Client: The target is molybdopterin-guanine dinucleotide biosynthesis protein B from Bacillaceae. Its site combines a strand offering backbone hydrogen bonds, a hydrophobic patch and a charged rim. How does a 94-residue minibinder satisfy all three?

The target sequence is: MNVWQVVGYKNSGKTTLMEKWVKIASSEGYRVGTIKHHGHGGEPERRYATTDSERHERAGAVCVSVEGGGLLQIHARQSSWSLAQILSFYQLLPLDFVLVEGYKSERYPKVVMVRNEED

The starting binder is: DPTIIIRLNDDGTVRVRMPGLDIVVRAREDVRYRVDRVEFDEEDAEEAVAAAVLWGFFAAQRGKRVTFTFEPADDDDDEDRLRFTFTDVDDDDD

Predicted starting complex, target first:
Amino acid sequence: MNVWQVVGYKNSGKTTLMEKWVKIASSEGYRVGTIKHHGHGGEPERRYATTDSERHERAGAVCVSVEGGGLLQIHARQSSWSLAQILSFYQLLPLDFVLVEGYKSERYPKVVMVRNEED
Amino acid sequence: DPTIIIRLNDDGTVRVRMPGLDIVVRAREDVRYRVDRVEFDEEDAEEAVAAAVLWGFFAAQRGKRVTFTFEPADDDDDEDRLRFTFTDVDDDDD
């Protein structure tokens, strides 16, 4: 599993680059995972939460999951998550590449996006 | 360990620096970018150039010889082409 970070200031083009690259790699038959750091605090939005798993979580479960039709959704809570911990979950999957948007203090191989005046 | 630096310049050029490659490419919206058989769309030309070069780098690391071709949309294609090749170097560390 090849892990690469894509880092850069806002408006550096990193999200657009990742999108174009993932599309090409996937069309060529590679299995690609992505990770993004949610940098504005708080929890990321939940788009496909189910009522039952939310009830389990509110009752005190620290990790809840729902699987259906080959789609697995996991919500896991602890005081903090490191990139290495998230990558440990990804190692259970047959991934060829993992692209990580952000986490710029981490020391994985990096693509650094620079827009001319931001050096 | 390796770092790839992609600079999007105000003059519409893209500089890509990586081990064994340091190139400047003018991002043109009237050109289709191709890495071997894979074509990139022409939207966001600077990022498309960067994505094409980066894809070629990763393909070369997997043992493929990779050729970039930037082809103009017009009939003036052969002499306006920019071609360069990634070759996966040996991992021989003897």

Consultant: Every structure and binding effect here comes from computational prediction, not laboratory measurement. Initially, the binder's first strand pairs with the target backbone from K110 to N116, while its first helix covers target W4, K20, W21 and I24. Each variant is made from, and compared with, the best binder so far, the working design.

Client: True or false: A to W at position 50, with F to Q at position 58, loosens binding.

Consultant: True, predicted binding is far weaker. In the binder's first helix, A50 grazes target L17, and F58 nestles against target W4, W21 and F97. The variant has no reliable placement. Added bulk or lost aromatic packing could each be responsible.

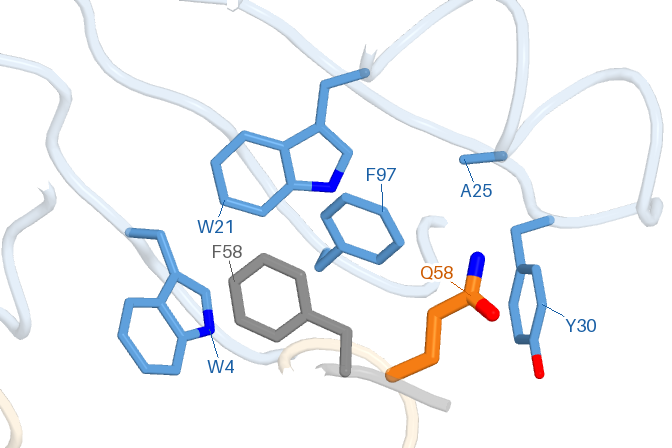
F to Q at position 58, with the old side chain gray, the new one orange, and target residues including W4, W21 and F97 blue. Here and below, any dashes link polar atoms that lie close in one sampled model; a bond that most other predictions lack is treated as absent in the text.

Client: What happens with A to I at position 50?

Consultant: Predicted binding weakens. Isoleucine rests against target L17, as binder L54 now does, but binder E47 loses its salt bridge to target R115, and binder D44 and A48 lose packing. The branched side chain may nudge the helix out of position.

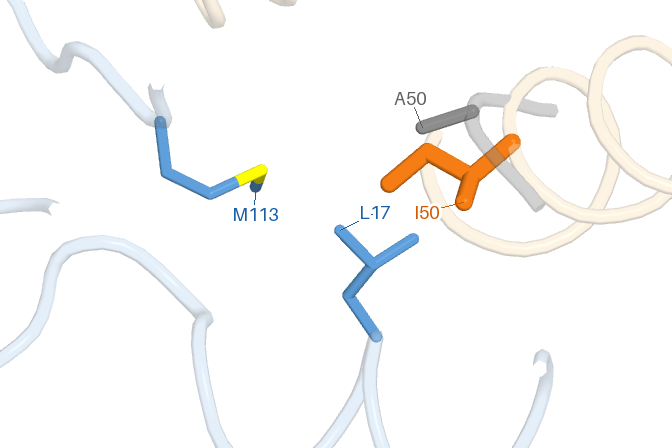
A to I at position 50, beside target L17 and M113.

Client: Judge A to D at position 50: does binding drop?

Consultant: Yes, sharply in the prediction. No dependable binding arrangement emerges. A carboxylate near target L17 would be costly to shield from water, so this position seems suited to something both small and nonpolar.

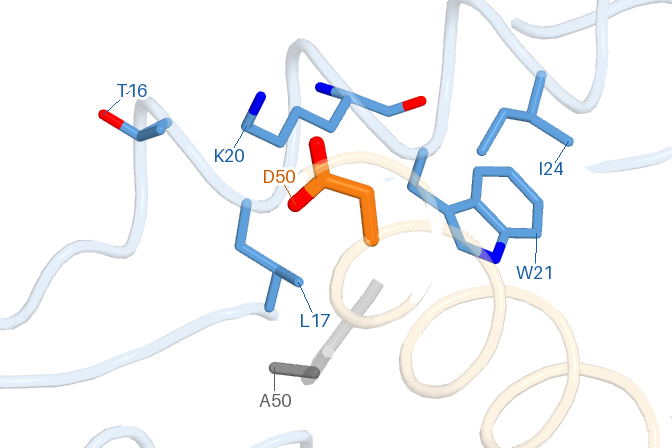
A to D at position 50, overlaid on the earlier pose near target L17, K20 and W21.

Client: Is N to R at position 9 favourable or unfavourable?

Consultant: Favourable, as modelled, and it enters the working design. Both side chains on the binder's first strand only brush target N116. Elsewhere, binder R37 gains a hydrogen bond to the backbone of target S27, so the benefit may be indirect.

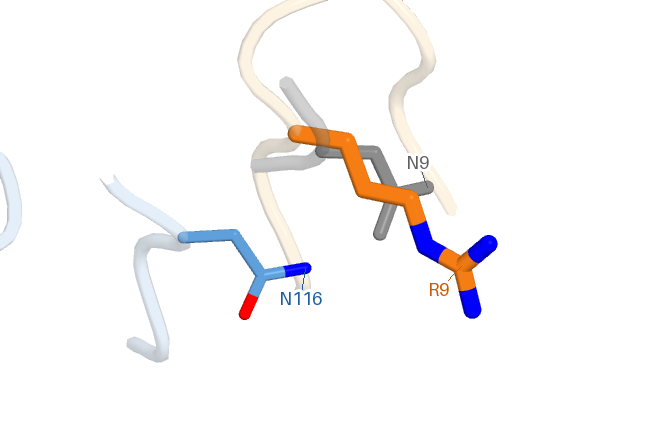
N to R at position 9, beside target N116.

Client: With D to E at position 44, would the binder hold on more firmly?

Consultant: No, it is predicted to hold far less firmly. Binder D44, in the loop before the first helix, sits against target T16, whereas the variant cannot be placed with confidence. The charge is unchanged, which suggests that side-chain length matters here.

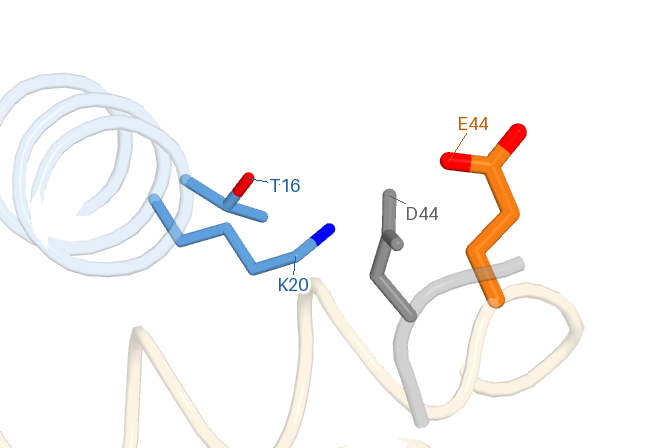
D to E at position 44, overlaid on the earlier pose near target T16 and K20.

Client: True or false: F to L at position 40 makes binding less tight.

Consultant: True, by a large computed margin. From the binder's fifth strand, F40 covers target K20 and I24, while leucine finds no lasting contact. Binder R37 also loses its links to target S27 and E28, although binder R15 gains a salt bridge to target D119. Leucine may lack the ring's reach.

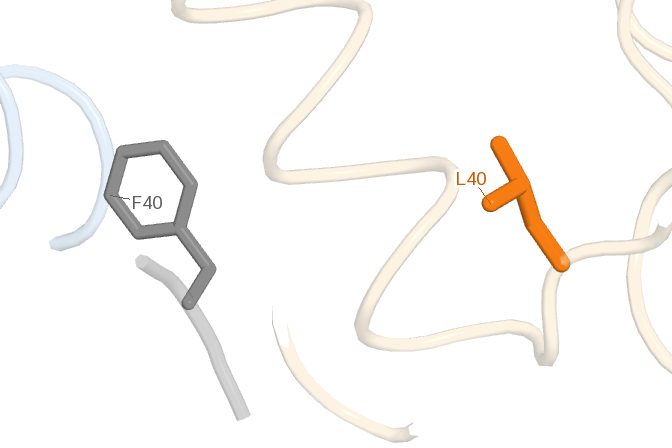
F to L at position 40, with the earlier binder overlaid on the new pose.

Client: What if we go with I to T at position 5 and R to T at position 7?

Consultant: Modelled binding gets weaker. On the binder's pairing strand, position 5 still skims target V112, now also V114, and position 7 still lies against target V114. Threonine generally suits strands, and these contacts don't explain the decline.

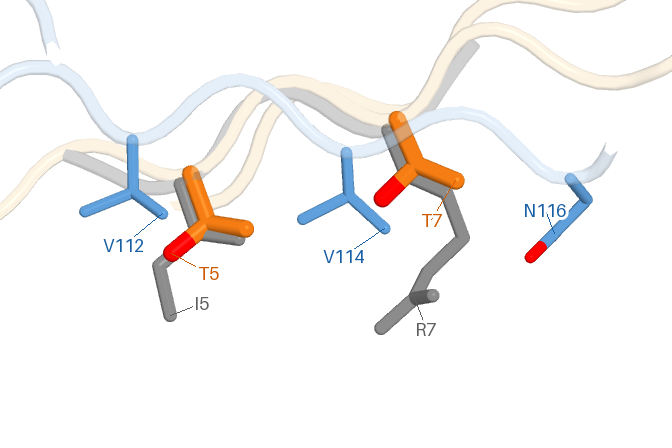
I to T at position 5 and R to T at position 7, beside target V112, V114 and N116.

Client: Judge F to A at position 70 with L to E at position 82: does binding drop?

Consultant: No, predicted binding climbs, and both substitutions join the working design. These positions, in the binder's sixth strand and second helix, have no consistent target contact before or after. Contacts offer no explanation, and neither substitution can take sole credit.

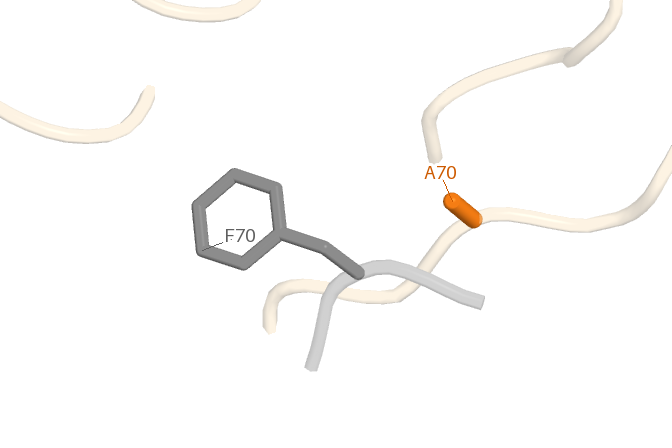
F to A at position 70, with the earlier binder overlaid on the new pose.

Client: State whether F to V at position 58 is favourable or unfavourable.

Consultant: Unfavourable, by prediction. Valine keeps target W4 and W21 and adds F97, but binder W55 loses target E28 and binder E47 loses target G13. A broad ring may fill this aromatic patch better, and valine is also a poor helix former.

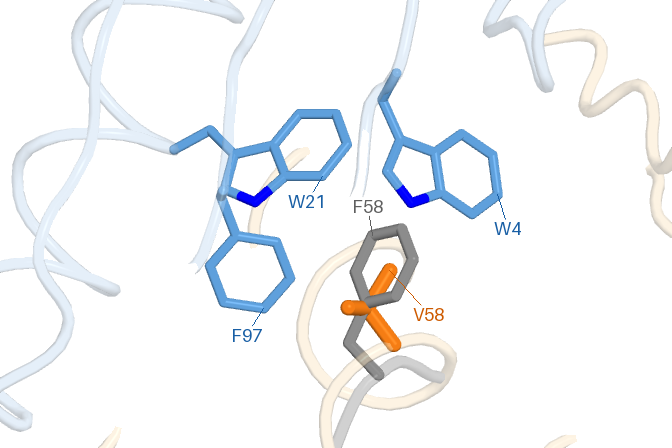
F to V at position 58, facing target W4, W21 and F97.

Client: Would R to Y at position 7, with L to I at position 54, give a firmer hold?

Consultant: No, a much weaker hold is expected. In the working design, R7 now forms a salt bridge with target D119, which tyrosine loses while staying against target V114. Binder position 54 keeps target L17, W21 and V111. Either the missing charge or altered branching in the helix could matter.

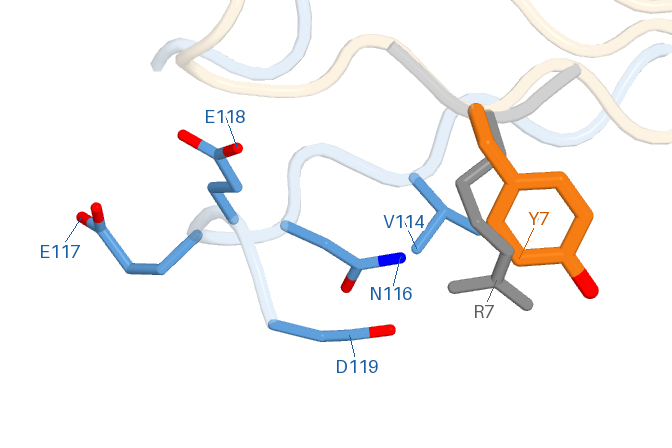
R to Y at position 7, near target V114 and D119.

Client: True or false: V to S at position 35, with E to D at position 47, weakens binding.

Consultant: True, predicted binding falls steeply. Binder V35, in the fourth strand, meets target I24, while E47 in the first helix touches target G13, T16 and K20 and pairs with R115. The variant has no trustworthy pose. Serine offers less nonpolar surface and aspartate less reach, but their effects can't be separated.

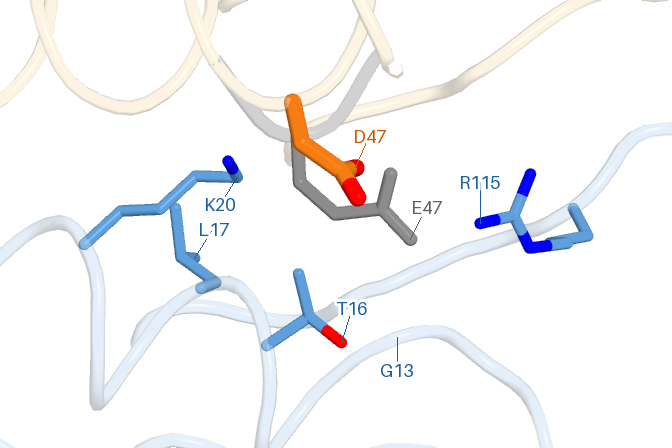
E to D at position 47, near target G13, T16, K20 and R115.

Client: What happens with R to T at position 7 plus D to E at position 91?

Consultant: Computed binding declines. Threonine keeps target V114 but gives up the salt bridge to target D119, and binder loop position 91 has no regular partner either way. The lost bridge may contribute, though the earlier threonine variant suffers without having that bridge to lose.

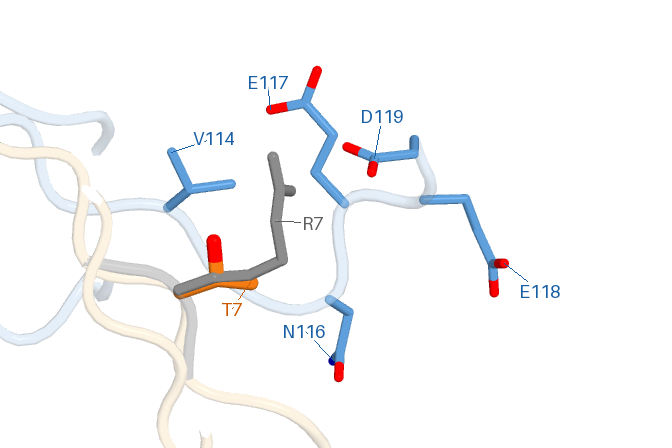
R to T at position 7, near target V114 and D119.

Client: Judge D to E at position 44 in the current working design: does binding drop?

Consultant: Yes, the predicted drop is again large. Aspartate's contact with target T16 disappears, and glutamate settles on no replacement. This supports the idea that the loop needs the shorter side chain's geometry.

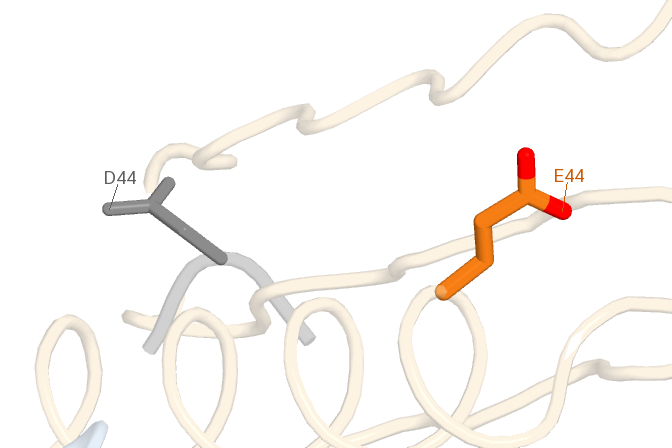
D to E at position 44, with the earlier binder overlaid on the new pose.

Client: Is D to M at position 44, with A to G at position 51, favourable or unfavourable?

Consultant: Strongly unfavourable in the model. Binder D44 and A51 normally lean on target T16 and K20 respectively, and the variant's placement is uncertain. Methionine lengthens the loop side chain and removes its charge, while glycine can loosen a helix. Either might do the damage.

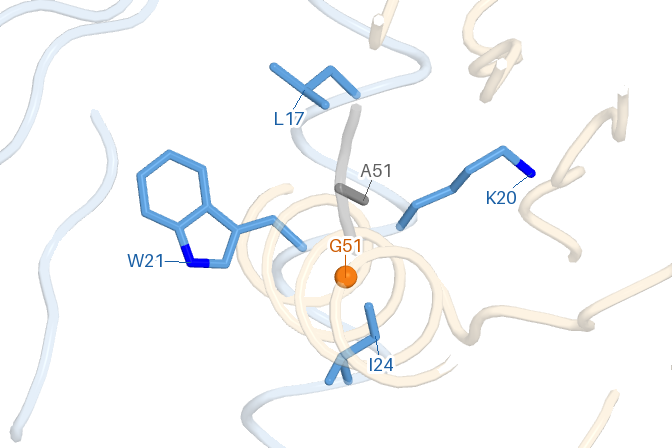
A to G at position 51, overlaid on the earlier pose near target L17, K20, W21 and I24.

Client: Would D to G at position 1 make the binder grip more firmly?

Consultant: No, the predicted grip is about the same, so the working design stays. The terminal aspartate only grazes target R107, Y108 and K110, and glycine only grazes target R107 and P109. There seems little here to lose.

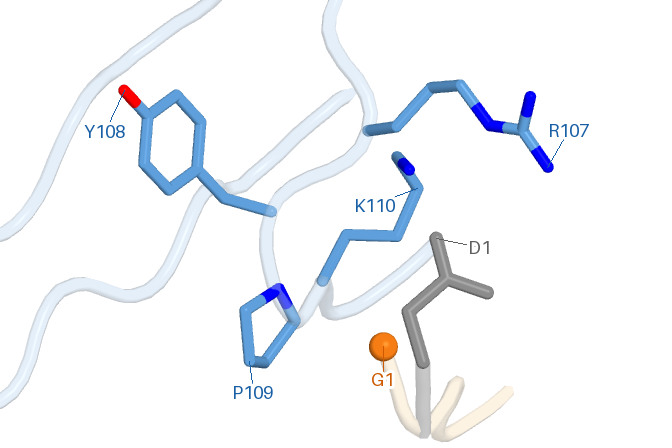
D to G at position 1, near target R107, Y108, P109 and K110.

Client: True or false: the variant with F to Q at position 40 binds less tightly.

Consultant: True, it is predicted to bind less tightly. Glutamine retains target I24 but lets go of target K20. A flexible polar side chain probably covers the hydrocarbon part of that lysine less well than a flat ring does.

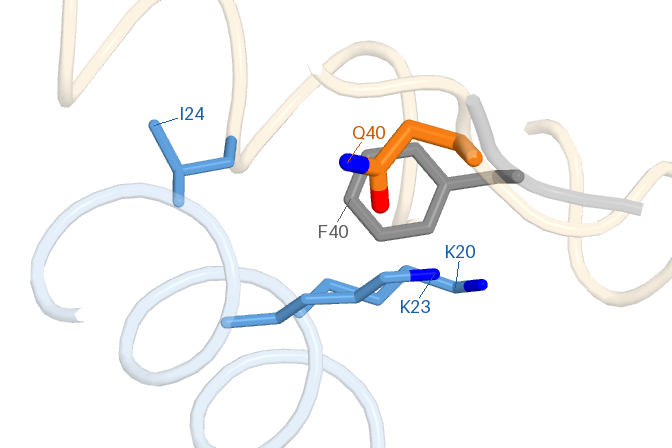
F to Q at position 40, beside target K20, K23 and I24.

Client: What happens with D to S at position 36 and F to Y at position 40?

Consultant: Predicted binding gets much weaker. In a binder loop, serine replaces a like-charge encounter with target E28 by a hydrogen bond. Tyrosine keeps target K20 and I24 and hydrogen bonds to that lysine's backbone. Binder E47 loses target G13, but the contacts hardly account for so large a decline.

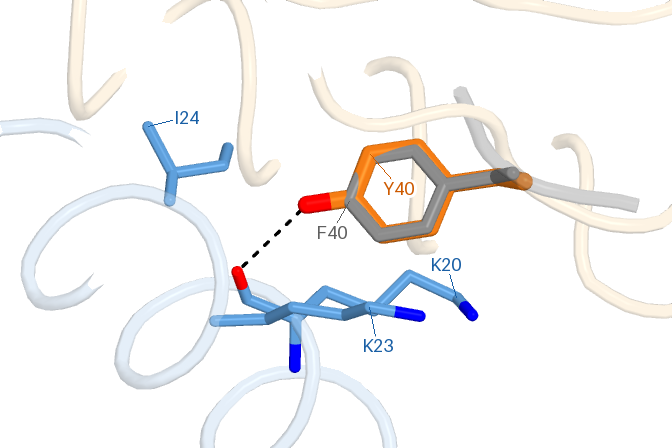
F to Y at position 40, beside target K20, K23 and I24.

Client: Judge P to F at position 2: does binding drop?

Consultant: Yes, modelled binding drops. This binder loop residue keeps its backbone hydrogen bond with target K110 but swaps target P109 for W4. Farther off, binder D41 and E43 gain polar contacts with target K20, while binder V38 and F40 lose packing against target K23 and K20. The larger residue may shift how the binder sits.

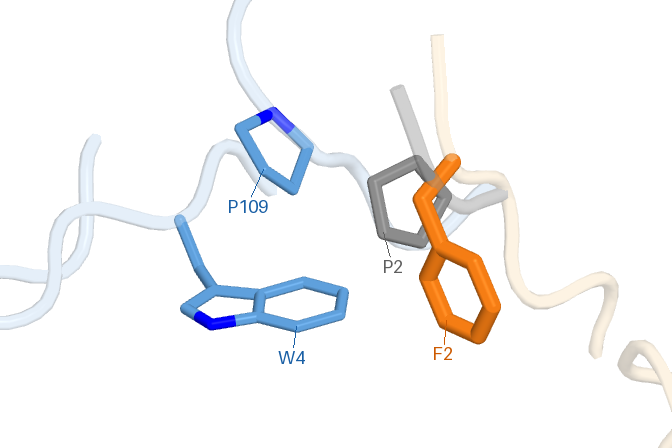
P to F at position 2, near target W4 and P109.

Client: With D to V at position 1 and L to V at position 8, would the hold be firmer?

Consultant: No, it is expected to be about as firm, and neither substitution is kept. Binder V1 settles against target Y108 and P109. On the pairing strand, V8 loses target M113 but keeps target R115 and the backbone bonds to target V114 and N116. The changes may offset each other, or both may be minor.

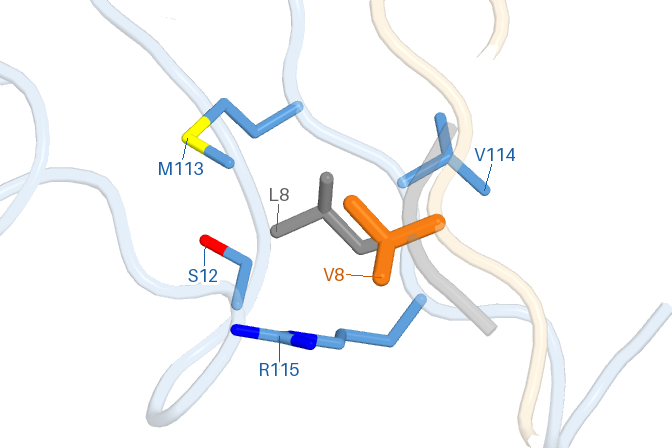
L to V at position 8, near target M113, V114 and R115.

Client: Which design comes out best overall?

Consultant: The one carrying N to R at position 9, F to A at position 70 and L to E at position 82. Its predicted binding is far better than the starting binder's, with a confidently modelled interface in which binder R7 and R9 both form salt bridges with target D119.

Its sequence is: DPTIIIRLRDDGTVRVRMPGLDIVVRAREDVRYRVDRVEFDEEDAEEAVAAAVLWGFFAAQRGKRVTFTAEPADDDDDEDRERFTFTDVDDDDD

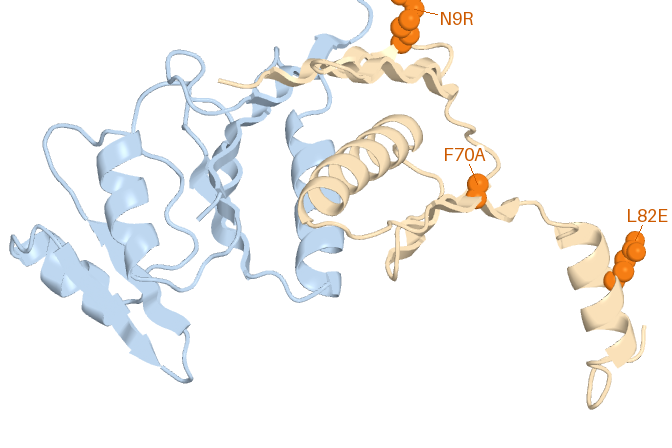
The final complex, with the target pale blue, the binder pale orange and the substituted side chains as orange spheres.

Client: So what does this target want from a binder?

Consultant: The predictions favour a strand paired to the target backbone through binder I4, I6 and L8, with arginines at 7 and 9 near target D119. They favour binder L54, W55 and F58 over the hydrophobic patch around target W21, and phenylalanine at 40 across target K20 and I24. Among the binder's acids, they prefer short D44 against target T16 and retain longer E47 reaching target R115. Away from the interface, alanine at 70 and glutamate at 82 help as a pair.

They argue against bulk or negative charge at binder position 50, a longer side chain at 44, leucine or glutamine at 40, valine at 58 and phenylalanine at 2. Position 1 appears tolerant. Elsewhere, neither a conservative substitution nor an extra contact guarantees that predicted binding survives.